# Side-chain replacements in a minibinder against a Pseudoalteromonas metal-binding protein

A surface built largely of loops poses a mixed chemical problem: nonpolar side chains lie among charges and exposed backbone groups, and a binder must cover the first without stranding the others. Here the target was a metal-binding protein from Pseudoalteromonas, and the binder was a helical miniprotein of 85 residues. All structures and binding outcomes were computed, and none was measured.

Target sequence: MRVFSKLIFSLTLFLSFFSNNSFAQSKTIELLVAKTPTCGCCTLWLDHLTSQNIKVEGKNFSHPQMSEIKSQYGIEARFRSCHTAVHADGFAFEGHVPAKFIKQFLQSPPENTIGLSVPAMPLGSPGMEIDERFQAYKVLLLKKDGSYEVFAEVNSYKEQF

Starting binder: DLFDYYFSLLKEKMKKLDIKVSKEQLEEIKKLLKKFAERADQSDELEELAERTFQSMVEYLEVFKKKGASNDELINIIFEFLENW

Here is the predicted structure of the unmutated complex.
């Protein structure tokens, strides 16, 4: 009886240990990116995401279709850019958002948020690199009620990594 | 009028860079630029973003022209900047 009790205790500990390890495994981030067929800066942004270990698939839409997609995600005109990336959990990433901030957002998404936006196309943002030129910009946290917060301020090229 | 302001600046830049536009392309540029200006006029924040976006477009056109971009590539840059912000 005492040997049987010790074996049962040891087996239970091993099973608990293996079960805990199974739930700690992280998953690769995967985004579907809506863009137009001829958007060069969109393609360069996809390359940036790939270089940062985010799996991406680009899908081409017409300009009216792009506008409709942005409206469906609640992305108002003042937050818009040339492309819209979407995550399976329903979050959107509008424009040239650095992969660093996409990862930070997805680790712990705030309640009642649409996702992140970099409005317009700031020079030097990922996919918008042009010589040594850099335009400081903000990464905005978009909320479902139509408000926003500043998620990050990007004042130099190196801060994007 | 923000449309007249931006259209005048864009016409001057297209002439300076020898960007040739068809009648159809010019009408599309005017359509997009009108929407661009209308968005810019909605708030001080959007007016500032529009000015920054327009300056970024101009710098892009200048650099790409110097690097030998085709006329169609330069026109596509104009469309992308005006339509997608």
């Amino acid at each position: 009886m005492r040997v049987f009790s010790k074996l049962i205790f040891s087996l239970t500990l091993f099973l608990s240990f293996f079960s805990n390890n199974s739930f700690a495994q992280s998953k690769t981030i995967e985004l579907l990116v809506a863009k137009t067929p001829t958007c060069g800066c969109c393609t360069l942004w996809l390359d940036h995401l790939t270089s940062q270990n985010i799996k991406v698939e680009g899908k081409n839409f017409s300009h009216p279709q792009m506008s409709e997609i942005k409206s469906q995600y609640g992305i108002e005109a003042r937050f818009r850019s040339c492309h819209t990336a979407v995550h399976a959990d329903g979050f959107a990433f509008e424009g040239h958002v650095p992969a660093k901030f996409i990862k930070q957002f997805l680790q712990s998404p705030p309640e009642n948020t649409i996702g992140l936006s970099v409005p317009a196309m700031p020079l030097g943002s990922p996919g918008m690199e042009i010589d040594e030129r850099f335009q400081a910009y903000k990464v905005l946290l978009l909320k479902k009620d139509g408000s926003y917060e500043v998620f990050a301020e990007v004042n130099s090229y190196k801060e994007q990594f | 009028d923000l449309f007249d302001y931006y259209f005048s600046l864009l016409k001057e830049k297209m002439k300076k860079l020898d960007i040739k536009v068809s009648k159809e392309q010019l009408e599309e540029i005017k359509k997009l630029l009108k929407k661009f200006a209308e968005r810019a006029d909605q708030s001080d924040e959007l007016e500032e973003l529009a000015e920054r976006t327009f300056q970024s477009m101009v710098e892009y056109l200048e650099v790409f022209k110097k690097k030998g971009a085709s006329n169609d590539e330069l026109i596509n840059i104009i469309f992308e900047f005006l339509e997608n912000w």

Initially, the binder's third helix lay against target Leu123, Ile130 and their neighbors, while its fourth reached target Cys39, His63 and Met121. Each trial altered the current lead, beginning with this design.

Trial 1. Under L49Y+R52S+V63Q, the predicted interface became weaker. In the third helix, Leu49 had grazed target Arg78 and Pro119, Arg52 had hydrogen-bonded to the backbone of target Ala136, and Val63 had rested on target Ile130. The variant had no reliable pose, so the cause remained open and the starting design stayed.

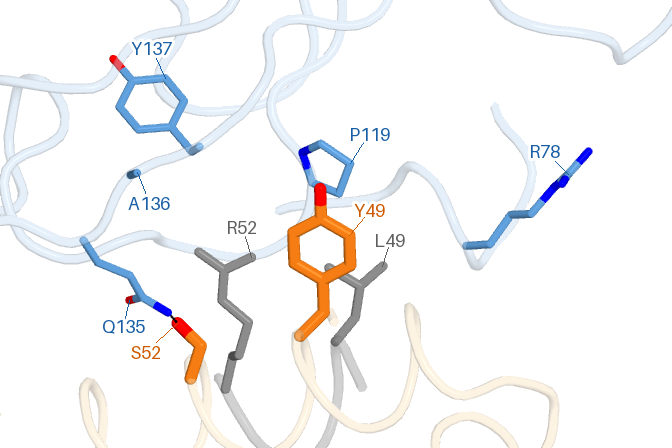
R52S and L49Y near target Arg78, Pro119, Gln135 and Ala136, with old side chains gray, new ones orange and target residues blue. These views use one predicted model apiece and draw its polar contacts as dashes; the discussion ignores those that don't recur across predictions.

Trial 2. The binder carrying S56A+E83N far outperformed the current lead in predicted binding. Ala56 still touched target Leu123 but gave up serine's hydrogen bond to target Gln135, which now bonded to the backbone of binder Arg52. In the fourth helix, Asn83 touched target His63 without glutamate's hydrogen bond. A methyl group may have suited the neighboring leucine better than a hydroxyl, although neither replacement was tested alone. Both were carried forward.

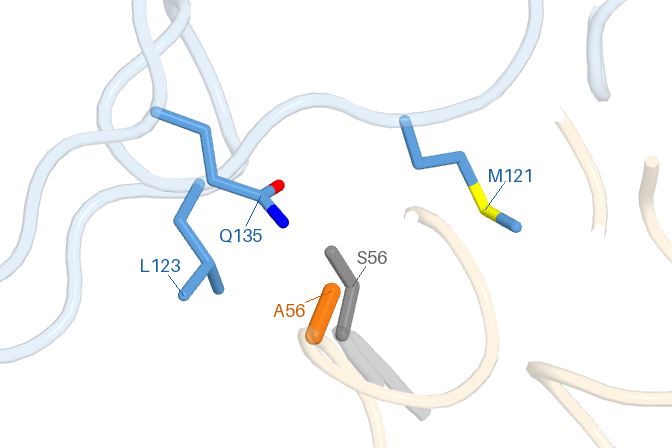
S56A beside target Met121, Leu123 and Gln135.

Trial 3. The predicted affinity of L49A+E80D came out behind that of the current lead. Ala49 scarcely reached the target's Pro119–Ala120 segment, where leucine had packed, and Asp80 lost glutamate's hydrogen bond to the backbone of target Gly40. Both side chains were plausibly too short, and neither was kept.

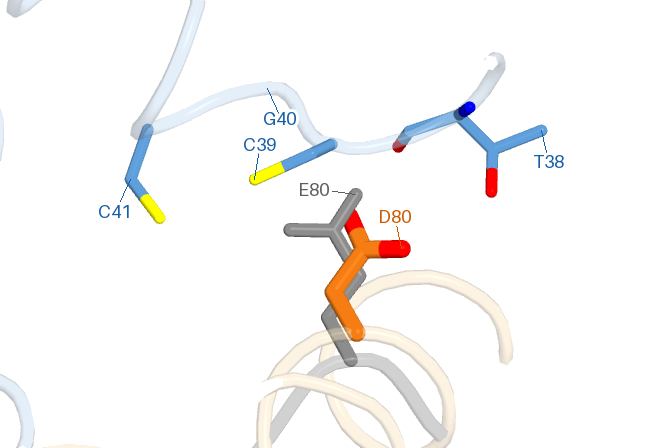
E80D beside target Thr38, Cys39, Gly40 and Cys41.

Trial 4. For A56S+E59H+K67L, the prediction was a large decline from the current lead. His59 traded a salt bridge with target Arg133 for a hydrogen bond to target Asp131, and Leu67 lost lysine's salt bridge to that aspartate. Ser56 again bonded to target Gln135, while binder Arg52 lost its backbone bond there. Removing complementary charges probably contributed, and the set was discarded.

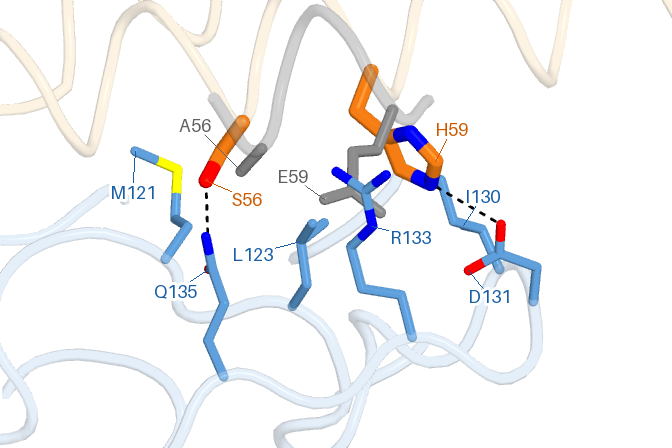
E59H and A56S with target Leu123, Asp131, Arg133 and Gln135.

Trial 5. R52M+F64K+N83E improved predicted binding. Met52 gave up arginine's hydrogen bond to target Ala136 but packed against target Pro122, a natural partner for a flexible nonpolar chain, and kept the backbone bond to target Gln135. Lys64 touched target Ile130 as phenylalanine had, and Glu83 restored the hydrogen bond to target His63. Their separate contributions were unresolved, and all three entered the lead.

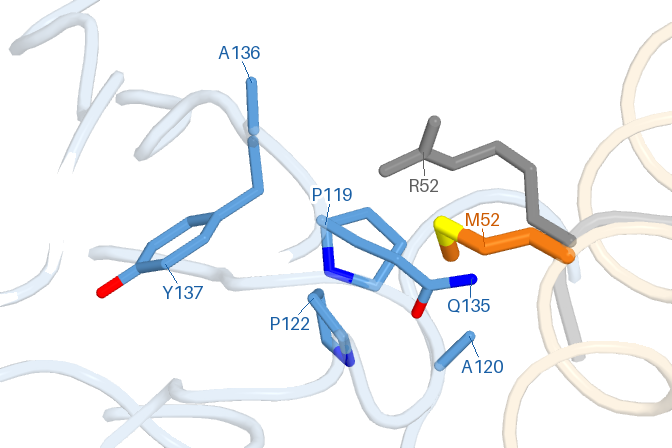
R52M among target Ala120, Pro122, Gln135 and Ala136.

Trial 6. The computed consequence of R39I+E59V for complex formation was a large loss. In the second helix, Ile39 could not reproduce arginine's hydrogen bond to the backbone of target Ala77. Val59 still touched target Leu123 and Arg133 but offered the arginine no countercharge. New hydrogen bonds elsewhere apparently did not compensate, and the lead stood.

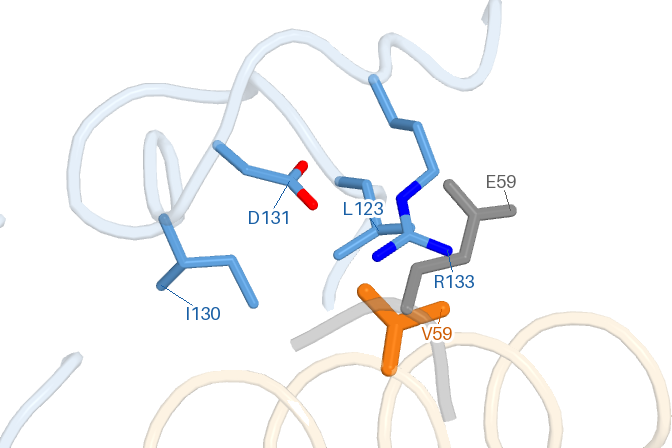
E59V beside target Leu123, Ile130 and Arg133.

Trial 7. With A56L+Y60M, the modelled interface became much weaker. Ala56 had sat against target Leu123, while Tyr60 had covered target Leu123, Met128 and Ile130 and bonded to the nearby backbone. No dependable pose emerged. Crowding at position 56 and loss of the tyrosine's contacts were both possible causes, and the pair was dropped.

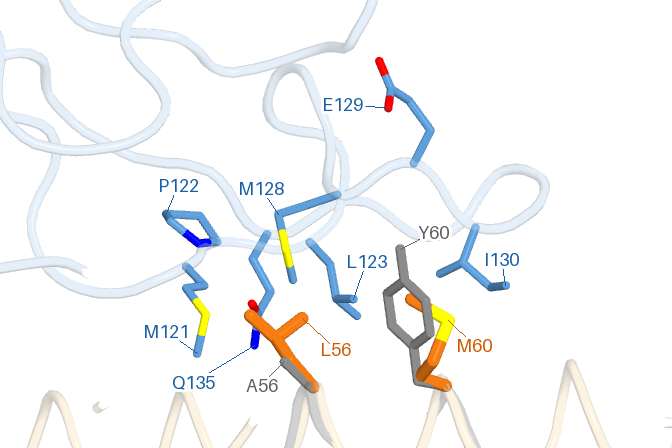
Y60M and A56L near target Leu123, Met128 and Ile130, with the variant laid onto the earlier design's pose.

Trial 8. The E80Y+F81A binder fell far short of the current lead in predicted binding. Tyr80 reached target Cys39, Cys41, Cys42 and Cys82 and hydrogen-bonded to target His83 and His96, but glutamate's bonds to the backbone of target Gly40 and Cys41 disappeared. Ala81 retained target Met121 and lost Met128. The new contacts seemingly could not replace the acid and the phenyl ring, so both original residues stayed.

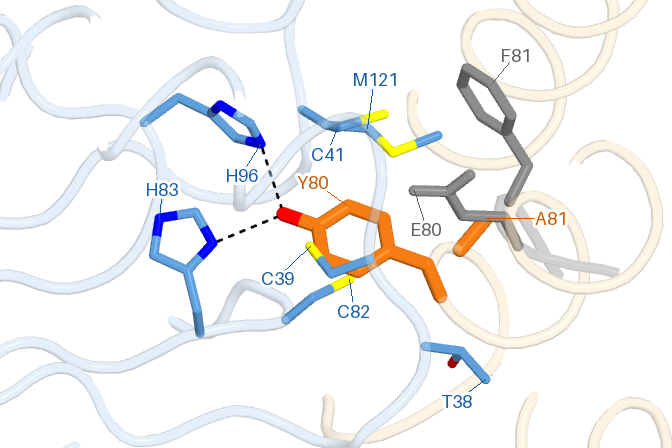
E80Y and F81A with target Cys39, Cys41, Cys82, His83, His96 and Met121.

Trial 9. In computed affinity, E45D+T53H+A56S trailed the current lead. In the third helix, Asp45 kept the salt bridge to target Arg78 with less packing, and His53 made fuller contact with target Met121 than threonine had. Ser56 bonded to target Gln135, while binder Met52 lost its hold on both Gln135 and Pro122. The serine may have disturbed that arrangement; nothing was retained.

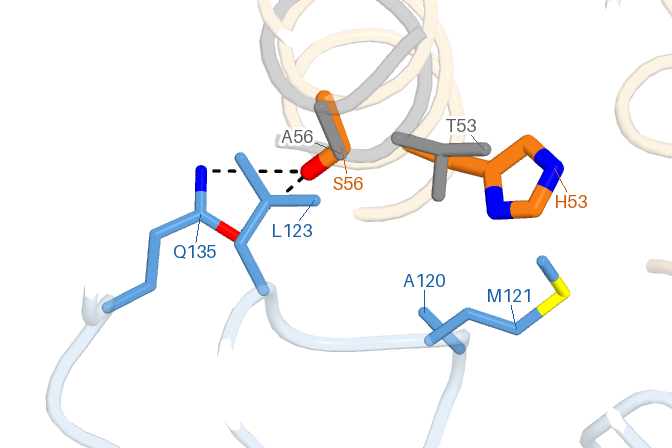
A56S and T53H beside target Ala120, Met121, Leu123 and Gln135.

Trial 10. For E45D+A56S, a steep decline from the current lead was predicted, and the pair was rejected. Asp45 now lacked the salt bridge to target Arg78. Ser56 hydrogen-bonded to target Gln135 and the Met121 backbone, yet binder Met52 again left target Pro122. Extra hydrogen bonds need not help, since polar groups must shed water to form them. His53, the only difference from trial 9, had apparently softened the loss there.

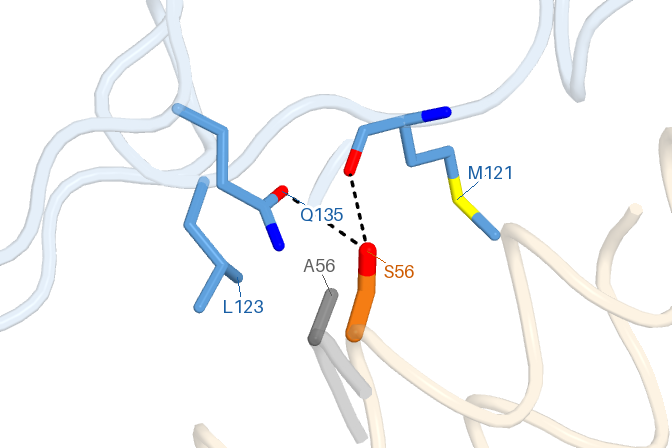
A56S with target Met121, Leu123 and Gln135.

Trial 11. E62Y+V63Y+N84W greatly weakened predicted binding. Tyr62 forfeited a salt bridge to target Arg133, and Tyr63 kept only the Ile130 side of valine's packing. Trp84 lay against target His63, Met66 and Lys70, abandoning asparagine's hydrogen bonds to target Thr36 and Cys82. The binder shifted, perhaps to accommodate the rings, and its Glu45 lost the bridge to target Arg78. The lead was unchanged.

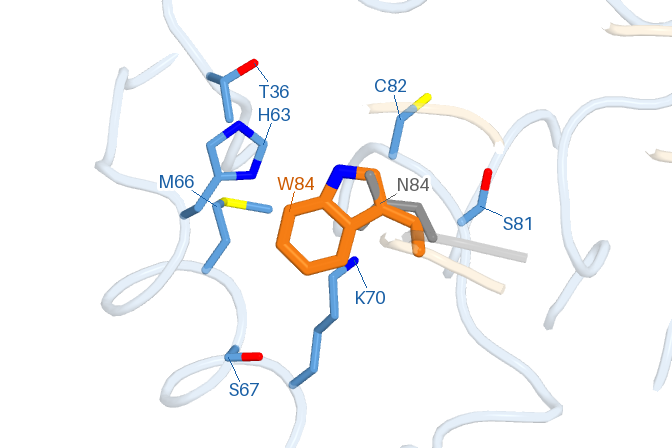
N84W near target Thr36, His63, Met66, Lys70 and Cys82, with the old binder laid onto the new pose.

Trial 12. E45R+Q55L+F81W brought a large predicted loss in complex formation and was discarded. Glu45 had paired with target Arg78, Gln55 had only brushed target Gln135, and Phe81 had packed on target Met121 and Met128. Charge repulsion at position 45 or excess bulk at 81 might have been responsible, but no credible pose was available to show it.

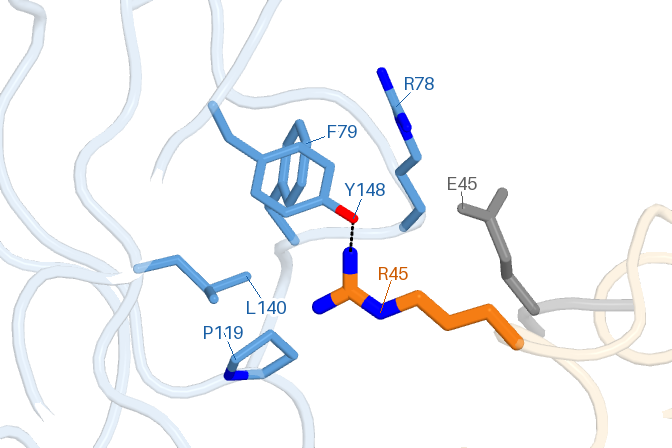
E45R near target Arg78, Phe79 and Pro119.

Trial 13. Under E45D+K64Y, the predicted interface became neither stronger nor weaker, and the lead was retained. Asp45 preserved both packing and the salt bridge with target Arg78, and Tyr64 touched target Ile130 as lysine had. Unless the two effects cancelled, aspartate was tolerated, which pointed to Ser56 as the main liability in trials 9 and 10.

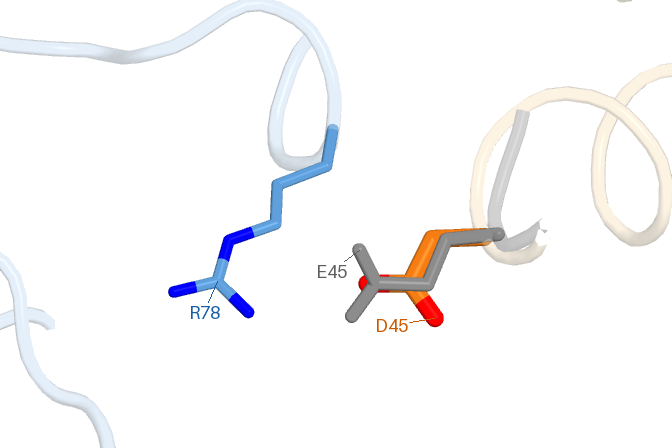
E45D opposite target Arg78.

Trial 14. The binder bearing E62D+E83A was predicted to perform far below the current lead. The shorter Asp62 no longer reached target Arg133, and Ala83 lost the hydrogen bond and most of the contact with target His63. Both positions plausibly benefited from glutamate's reach, although trial 2 had succeeded without that histidine bond. Neither replacement was kept.

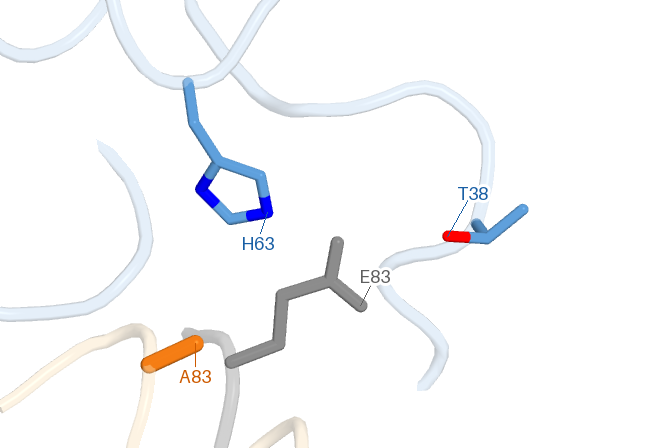
E83A beside target Thr38 and His63.

Trial 15. The predicted affinity of L49N+Y60M came out ahead, and the variant became the lead. Asn49 left target Pro119 but kept Ala120 and hydrogen-bonded to the backbone of target Arg78, which leucine's side chain could not do. Met60 retained only target Ile130 among tyrosine's partners, while binder Met52 and Thr53 gained packing on target Ala120 and Met121, respectively. The helix may have settled more closely there. Credit could not be divided, but the acceptance of Met60 cast suspicion on Leu56 in trial 7.

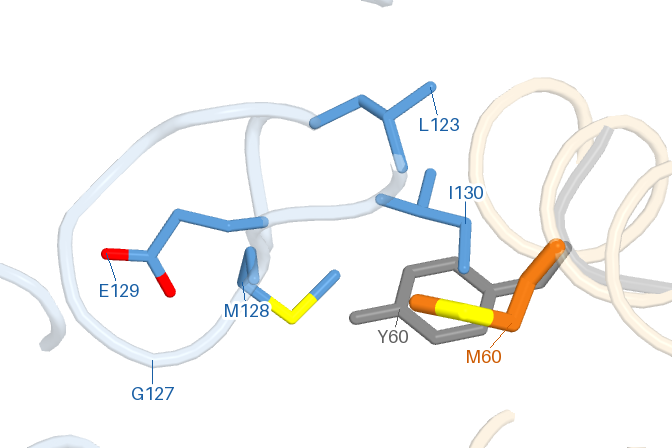
Y60M beside target Leu123, Met128, Glu129 and Ile130.

Trial 16. For A56R+E62D+E80R, the prediction was a severe drop from the current lead, with no trustworthy pose. Ala56 had fitted against target Leu123, Glu62 had paired with target Arg133, and Glu80 had bonded to the backbone of target Gly40 and Cys41. Crowding, lost reach and charge reversal could each have contributed, and the set was rejected.

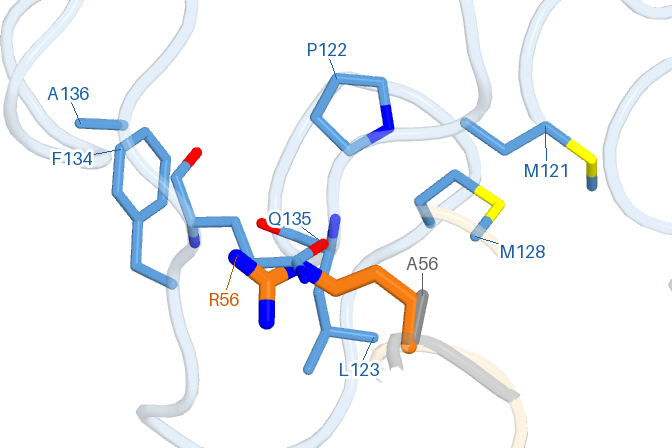
A56R near target Pro122, Leu123 and Gln135, with the variant laid onto the earlier design's pose.

The best design overall was that of trial 15, which differed from the start by L49N+R52M+S56A+Y60M+F64K. Its modelled interface was confident, and its predicted binding was far stronger than that of the starting design.

Final binder: DLFDYYFSLLKEKMKKLDIKVSKEQLEEIKKLLKKFAERADQSDELEENAEMTFQAMVEMLEVKKKKGASNDELINIIFEFLENW

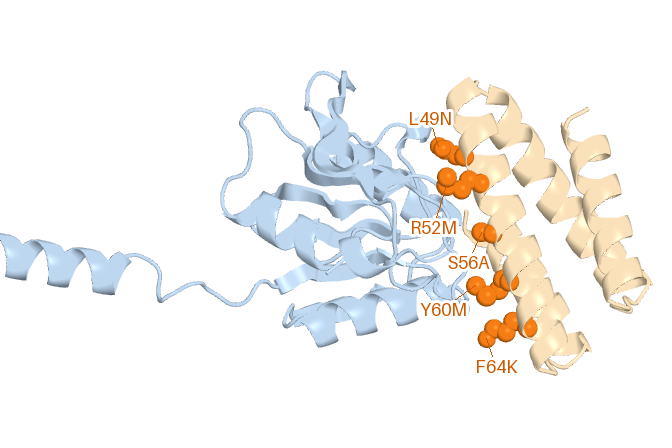
The whole final complex, with the target pale blue, the binder pale orange and side chains differing from the start as orange spheres.

The predictions favored a nonpolar center: a small alanine at binder position 56 against target Leu123, methionine at 52 over target Pro122, and phenylalanine at 81 on target Met121 and Met128. Target Ile130 was covered by binder Val63, Met60 and the apparently tolerant position 64.

Around this center, they favored matched charges: binder Glu45 with target Arg78, Glu59 and Glu62 with target Arg133, and Lys67 with target Asp131. Hydrogen bonds ran from binder Arg39, Asn49 and Glu80 to the target backbone, and from binder Glu83 and Asn84 to target His63 and Thr36, respectively.

Because replacements came in groups, these preferences remained inferences. The predictions argued against a hydroxyl or a large side chain at binder position 56, against removing, reversing or shortening the paired charges (Asp45 being a possible exception), and against adding bulky rings at 80 or 84 merely to touch more of the target.